Target, Secretin/TonB short N-terminal domain-containing protein from Gammaproteobacteria: MWKLVFSAVLSSSLLLNGCAPSQTSSIPDLGGNCDKIASYNIDFKRFDEVAQQLVHATGCMIETDLSKYGHIQPHRIRGTMSIRQALRIAIQGTPLKIIHEEKNKITIGQQ

Starting nanobody (VHH), residues numbered sequentially along the chain: EVQLVESGGGLVQAGGSLRLSCVASGINISNHYIAWYRQPPGNERDWVATIFGSDTRYADSVKGRFTVSRDNAKNTLYLQMNSLEPEDTATYYCWDLRNNIWGQGTLVTVSS

Folding the sequences together gives this model.
């Protein structure tokens, strides 16, 4: 059972130069389950474990082929953020991309 | 070969109770994340409840009234629904994240 804890967000450490960092690409807010803010401290070795925790935390559907992608090692997630940002962090440096985003569902695959 | 079959839906008066079952075949539910969602008439599917290990989570609209549980020996996920309200009227589905498979659903109608 996973506990959600605080982790650092990108914006706080970048304020030393007087510029607020922007989020990595534009992160939509569609007013649904995928937009709920939660605290994460996730360092799983497999993407399927991360996907399970994120769905469990929010109810946001993650549509993907975990038989193919579940073994991919994700980037750790630490901080208070939406699942949309959490997924962007998790797939950094992996072949995975966000293909489509809906109010209650995010589709993940390869480009 | 992987199938999820929901059952236990029906017509019930407000304040009543139902127990839904989701029977899995082709997988062992102890190794899979399976969750309850519902689709009210004319609306999108919306999250109801999840169980992961011993931890359970619920949508705010059902907290305190619904309980998710599972029986690994029967390969079955349950949703106990108490104090039903007309707003709980929906087709109820279970979803297996790993295979991205939905059941066919079971209709719950709550009359006032």
């Amino acid at each position: 059972m996973w506990k959600l804890v605080f982790s650092a967000v990108l914006s706080s450490s970048l304020l030393l130069n007087g510029c607020a960092p922007s989020q990595t690409s534009s992160i939509p807010d569609l007013g649904g389950n995928c937009d709920k803010i939660a605290s994460y401290n996730i360092d799983f070795k497999r993407f399927d474990e991360v996907a399970q925790q994120l769905v469990h935390a929010t109810g946001c559907m993650i549509e993907t082929d975990l038989s193919k992608y579940g073994h991919i090692q994700p980037h750790r997630i630490r901080g208070t953020m939406s699942i949309r940002q959490a997924l962007r962090i998790a797939i950094q440096g992996t072949p995975l991309k966000i293909i489509h985003e809906e109010k209650n569902k995010i589709t993940i695959g390869q480009q | 070969e992987v199938q999820l079959v929901e059952s236990g839906g029906g017509l019930v008066q407000a304040g009543g109770s139902l127990r839904l079952s989701c029977v899995a075949s082709g997988i062992n539910i102890s190794n899979h994340y399976i969750a309850w969602y519902r689709q009210p008439p004319g609306n999108e599917r919306d999250w109801v409840a999840t169980i992961f290990g011993s931890d359970t989570r619920y949508a705010d609209s059902v907290k305190g009234r619904f309980t998710v549980s599972r029986d690994n020996a029967k390969n079955t996920l349950y949703l106990q629904m108490n104090s039903l309200e007309p707003e709980d009227t929906a087709t109820y589905y279970c979803w297996d994240l790993r295979n991205n498979i939905w059941g066919q659903g079971t209709l719950v109608t709550v009359s006032s």

The structures and the binding effects reported here are plausible, but all of them were computed and none was measured.

The first candidate carried the substitution N100K in CDR3 of the binder. In the parent, N100 made a hydrogen bond to the target's E63. Lysine is longer than asparagine and positively charged, so on charge alone it might have been expected to suit an acidic neighbor. The candidate was predicted to bind far more weakly than the parent, which stayed in place. No reliable placement of K100 against the target emerged, so there were no new contacts to read. Since the opposite charges of lysine and E63 should attract, the contacts do not explain the size of the drop.

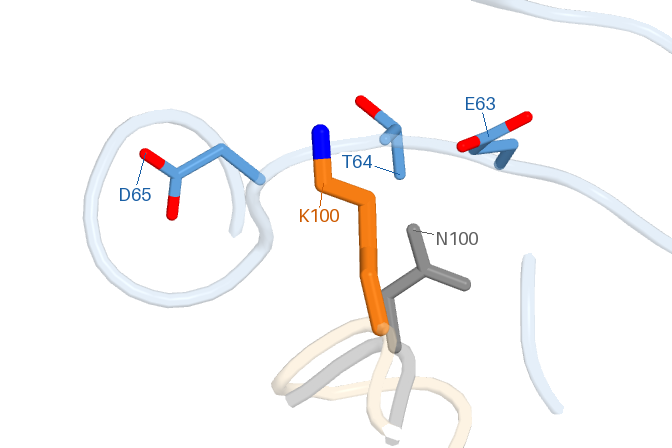
Close-up of N100K, with the old side chain in gray, the new one in orange and the target's E63, T64 and D65 in blue. These views use one predicted model apiece and draw its polar contacts as dashes; the text follows the consensus of the predictions, so the two can differ.

The next candidate combined two substitutions, N28T in CDR1 and R57N in CDR2. N28 had no steady contact with the target, while R57 lay against H56, a residue on one of the target's helices. The pair ranked better than the parent and became the new parent. T28 still had no steady contact. N57, however, used its side chain to hydrogen-bond to the target backbone at H56 and A57. A short, polar asparagine may suit this spot better than a long, charged arginine, but the two substitutions were never separated, so the gain cannot be assigned to N57 alone.

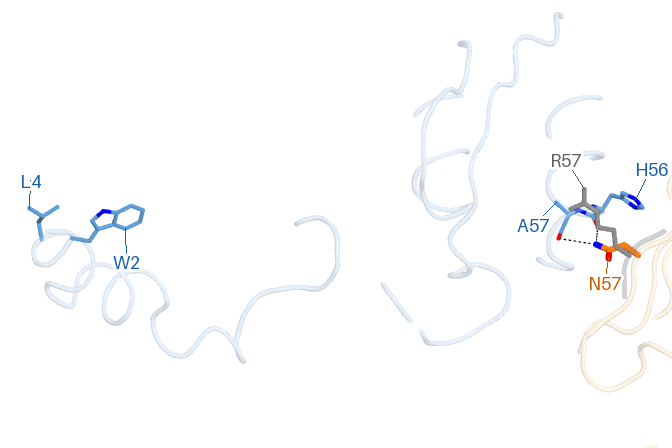
Close-up of R57N, with the target's W2, L4, H56 and A57 drawn.

N57Q then tested the same CDR2 position with a side chain that keeps the amide group but is one carbon longer. The parent's N57 held its hydrogen bonds to the backbone of H56 and A57. With glutamine there, the candidate scored below the parent and was not kept. Q57 rested against the side chain of H56, and the backbone hydrogen bonds were gone. The likely reason is length: the same chemical group, carried farther out, no longer met the same partners.

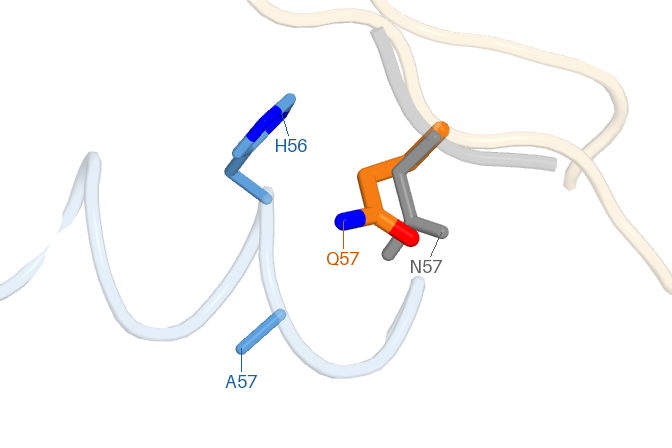
Close-up of N57Q, with the target's H56 and A57 drawn.

N57V/N100S changed CDR2 and CDR3 together. The parent's N57 was hydrogen-bonded to the backbone of H56 and A57, whereas N100 by now had only marginal contact with E63 and T64. This candidate ranked far worse, and the parent was retained. Neither V57 nor S100 could be placed with confidence. Valine's side chain cannot form hydrogen bonds, so losing those made by N57 is a plausible part of the problem. Because both positions changed at once, the share due to S100 remains unknown.

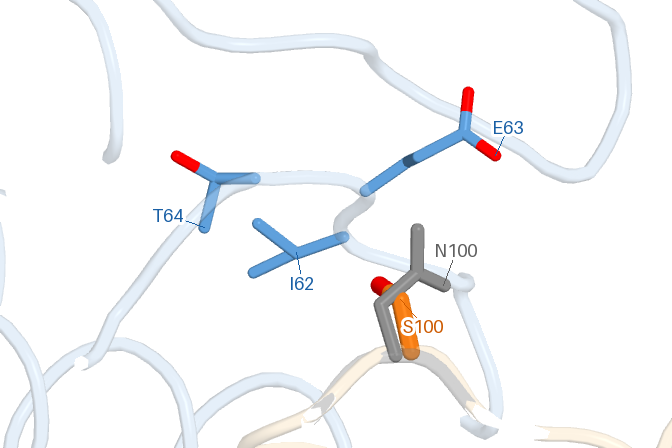
Close-up of N100S, laid onto the earlier design's pose, with the target's I62, E63 and T64 drawn.

T50Y put a large aromatic ring into CDR2 in place of a small side chain. T50 had both hydrogen-bonded to H56 and lain against it. The candidate was predicted to bind far more weakly, and the parent did not change. The model gave no dependable position for Y50. Tyrosine can also form hydrogen bonds, so polarity alone is unlikely to be the issue. Its much greater bulk, in a place where threonine already sat close to H56, is the likelier cause.

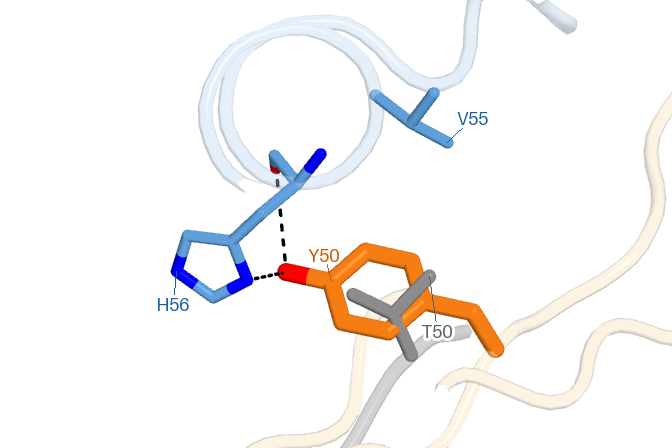
Close-up of T50Y, with the target's V55 and H56 drawn.

N100Y returned to CDR3, again replacing the asparagine that only grazed E63 and T64. This candidate ranked about level with the parent, so it was not carried forward. Y100 made more of the position than N100 had, with its ring lying against E63. Elsewhere, the binder's R98 gained a hydrogen bond to Q52 of the target, but W95 lost its contact with I62. These gains and losses may roughly have offset one another. The result also shows that a large side chain can be tolerated at position 100.

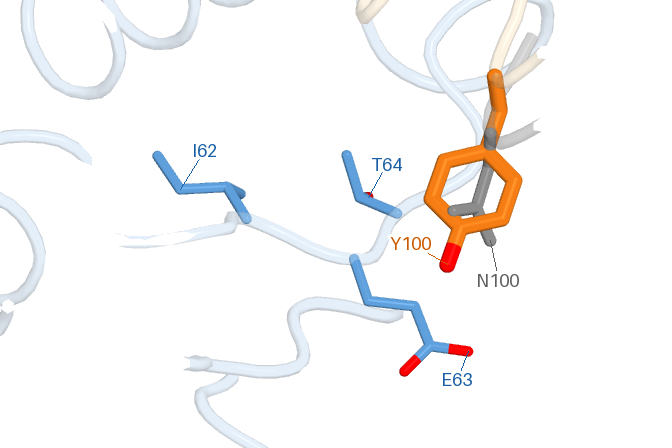
Close-up of N100Y, with the target's I62, E63 and T64 drawn.

T50S made position 50 slightly smaller, removing a methyl group but keeping the hydroxyl. As before, the parent's T50 hydrogen-bonded to H56 and packed against it. The candidate scored above the parent and replaced it. S50 kept the hydrogen bond to H56 but not the packing. The backbone of Y33 gained a hydrogen bond to Q52. In exchange, Y37 lost its hydrogen bond to the backbone of G59, D46 lost its hydrogen bond to N33, and W47 no longer touched T58. More contacts were lost than gained, so the list does not account for the improvement. A slightly easier fit around the smaller side chain is one possibility.

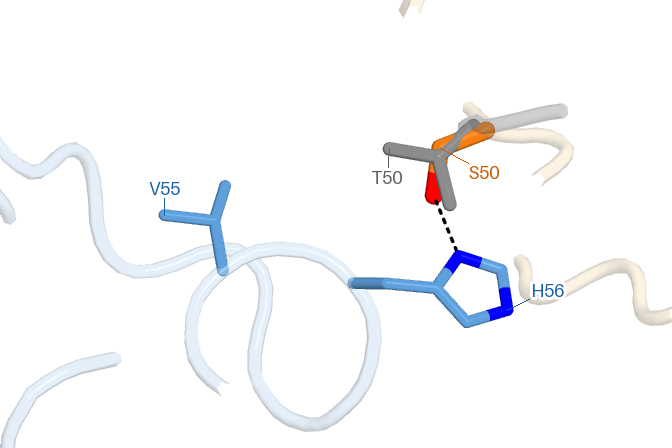
Close-up of T50S, with the target's V55 and H56 drawn.

N57Y was tried on this new parent, in which N57 still hydrogen-bonded to the backbone of H56 and A57. Tyrosine is polar at its tip, but it is far larger than asparagine and holds its hydroxyl at the end of a rigid ring. The candidate ranked far worse and was dropped. No trustworthy arrangement of Y57 was found. The likely trouble is size, since the shorter asparagine could reach the backbone of the target's helix at close range.

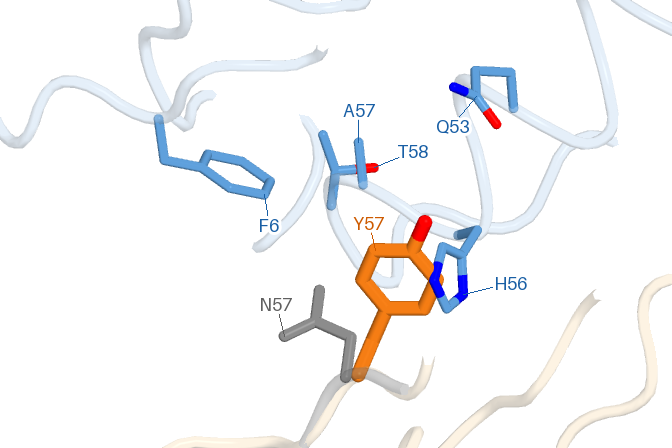
Close-up of N57Y, laid onto the earlier design's pose, with the target's F6, Q53, H56, A57 and T58 drawn.

W95E replaced a large aromatic residue of CDR3 with a small, negatively charged one. W95 lay against M61, a nonpolar residue on one of the target's strands. With glutamate in its place, predicted binding was far weaker, and the parent held. E95 had no confidently modeled position. A plain reading is that the exchange gave up a broad nonpolar surface and put a charge beside methionine, which offers it no good partner.

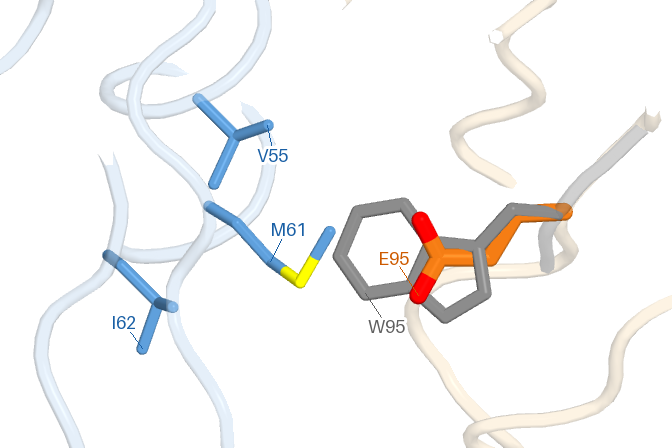
Close-up of W95E, laid onto the earlier design's pose, with the target's V55, M61 and I62 drawn.

F52Y added a single hydroxyl to an aromatic ring in CDR2. F52 was in contact with Q52, Q53 and H56, all on the target's helical face. The candidate scored neither clearly above nor clearly below the parent, which was kept. Y52 preserved all three of those contacts and added a hydrogen bond to E49. On paper that is a gain, yet the ranking did not reflect one, and the contacts do not say why. The aromatic ring, common to both residues, may matter more here than the extra polar group.

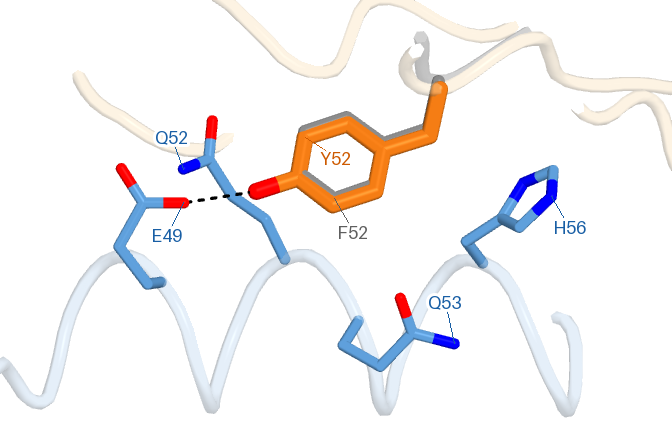
Close-up of F52Y, with the target's E49, Q52, Q53 and H56 drawn.

S50L exchanged the small polar residue at position 50 for a larger, nonpolar one. The parent's S50 made a hydrogen bond to H56. This candidate was predicted to bind far more weakly than the parent and was set aside. L50 could not be placed reliably. Leucine cannot supply the lost hydrogen bond and takes up more room than serine, and either fault could have contributed.

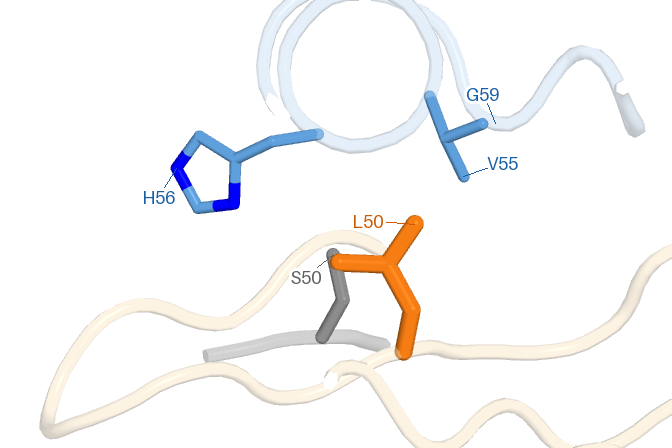
Close-up of S50L, with the target's V55, H56 and G59 drawn.

L97A trimmed a nonpolar side chain in CDR3 down to a single methyl group. L97 touched Q52, V55 and L66, fitting between residues on the target's helices. The candidate ranked far worse, leaving the parent unchanged. No confident contacts could be assigned to A97. Alanine is nonpolar too, so the difference is chiefly one of size: it is probably too small to fill the space that leucine occupied against V55 and L66.

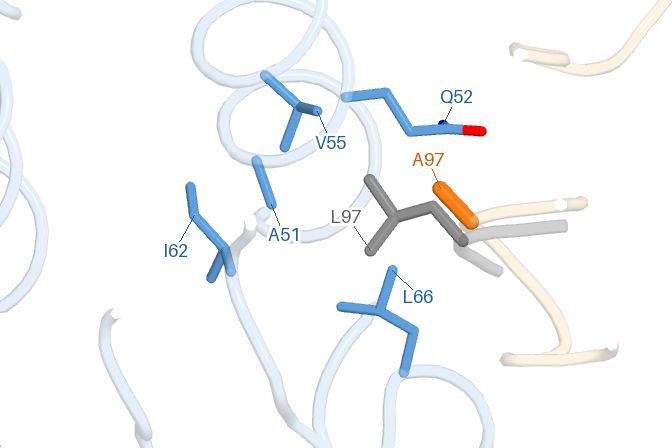
Close-up of L97A, with the target's A51, Q52, V55, I62 and L66 drawn.

R98P removed a positive charge from CDR3. R98 formed a salt bridge with D48 and also lay against it, although the target's own R46, which carries the same charge, was close by. The candidate scored far below the parent and was not adopted. P98 had no dependable pose. Proline has no charge with which to answer D48, so loss of the salt bridge is the most direct explanation.

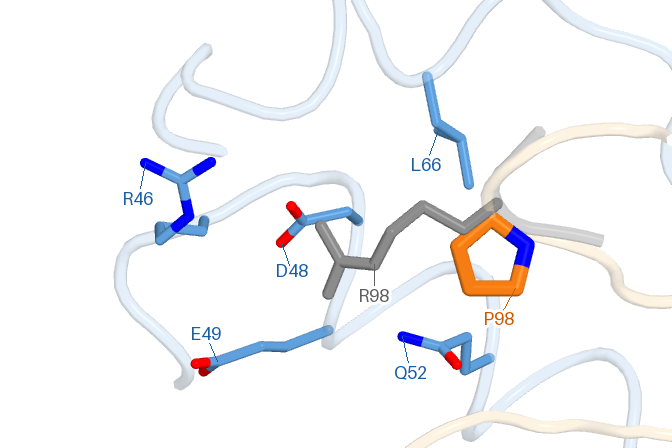
Close-up of R98P, with the target's R46, D48, E49, Q52 and L66 drawn.

T56N/R98W paired a CDR2 substitution with another at position 98. T56 made only slight contact with H56, while R98 held its salt bridge to D48 near the like-charged R46. Together the two changes ranked far worse, and the parent remained. N56 touched H56 as lightly as T56 had. W98 lay against D48 and L66. Y33 gained a hydrogen bond to the backbone of H56, W47 regained contact with T58, and N57 came to rest against H56, while the backbone of Y33 lost its hydrogen bond to Q52. Tryptophan offers surface but no positive charge, so the missing salt bridge is a likely factor, though T56N was not tested separately.

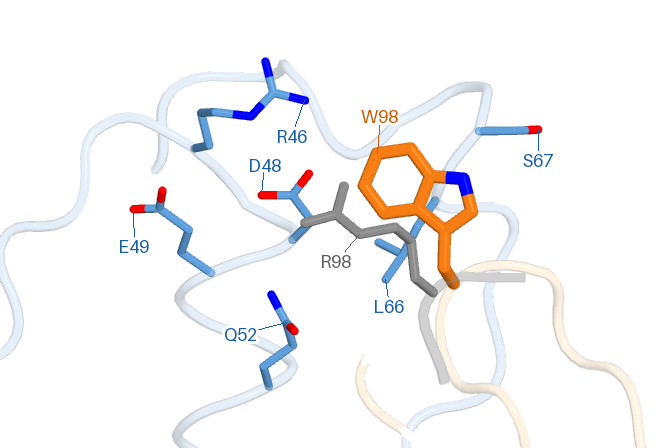
Close-up of R98W, with the target's R46, D48, E49, Q52, L66 and S67 drawn.

F52I/D55L made two CDR2 positions nonpolar and aliphatic. F52 lay against Q52, Q53 and H56, and D55 hydrogen-bonded to H56 through both its backbone and its side chain. The candidate ranked about the same as the parent and was not carried forward. I52 kept all three contacts of F52, but L55 merely brushed H56. Y33 and Y37 gained hydrogen bonds to the backbone of H56 and G59 respectively, and D46 gained one to N33, while the backbone of Y33 lost its bond to Q52. The new hydrogen bonds may have made up for those lost at D55. Neither substitution can be judged alone.

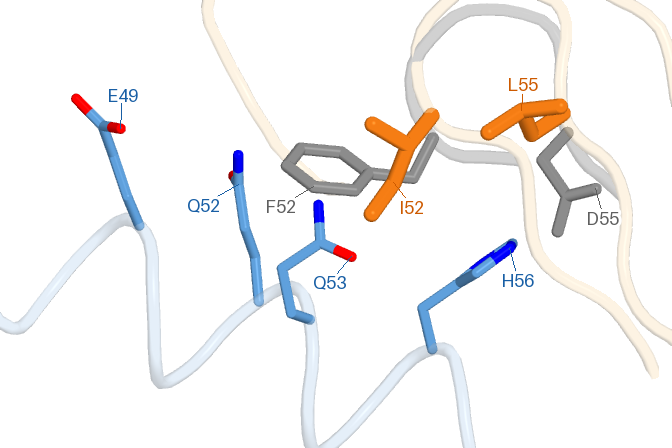
Close-up of F52I and D55L, with the target's E49, Q52, Q53 and H56 drawn.

H32R placed a longer, positively charged side chain in CDR1. The parent's H32 had only a faint contact with Q52. The candidate was predicted to bind more tightly and became the parent. R32 touched Q52 no more firmly than H32 had, and R98 no longer lay against D48. The contacts therefore do not explain the gain. A general attraction between the added positive charge and the acidic D48 and E49 is possible, but no direct contact shows it.

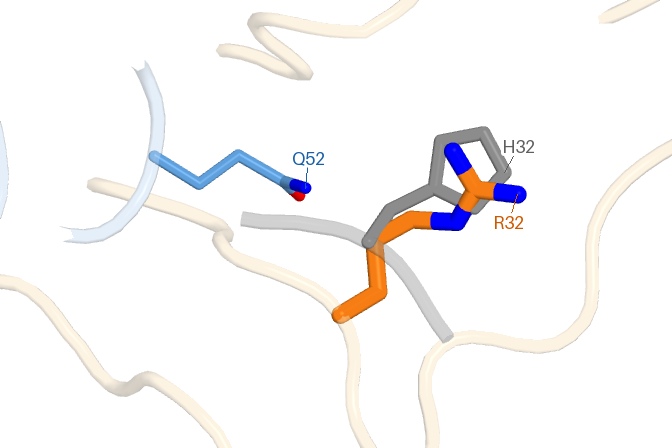
Close-up of H32R, with the target's Q52 drawn.

That candidate was the best overall, and it was predicted to bind far more tightly than the starting design. It carries N28T, H32R, T50S and R57N: EVQLVESGGGLVQAGGSLRLSCVASGITISNRYIAWYRQPPGNERDWVASIFGSDTNYADSVKGRFTVSRDNAKNTLYLQMNSLEPEDTATYYCWDLRNNIWGQGTLVTVSS

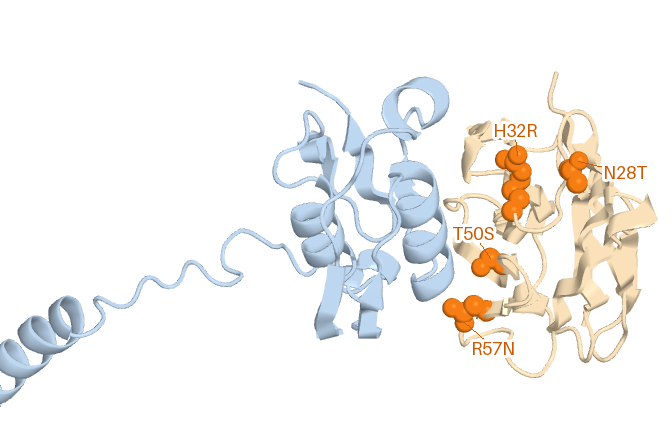
The whole final complex, with the target in pale blue, the binder in pale orange and the side chains that differ from the start shown as orange spheres.

Taken together, the predictions favor a binder that meets this target in three ways. Against M61, and the V55 and L66 area, they favor large nonpolar side chains in CDR3: W95 and L97 did not tolerate a charge and a cut to alanine, respectively. Y37 and W102 also touch M61, but were never varied.

Around H56, they favor small polar groups. Position 50 wants a small side chain with a hydroxyl, best as serine, and not leucine or tyrosine. Position 57 wants asparagine, whose side chain reaches the backbone of H56 and A57. Glutamine ranked worse, tyrosine far worse, and valine failed in a pair. Position 52 is more forgiving: tyrosine matched phenylalanine, and isoleucine held level alongside D55L.

Near the acidic D48 and E49, they favor keeping arginine at 98, which in the final model forms a salt bridge with E49. Proline there fared far worse, as did tryptophan when paired with T56N. Arginine at 32 also helped, for reasons the contacts leave open. At position 100, lysine is best avoided, while tyrosine was merely neutral. Finally, the binder's E44 sits near the like-charged E102 of the target, a possible weak point that was not tested.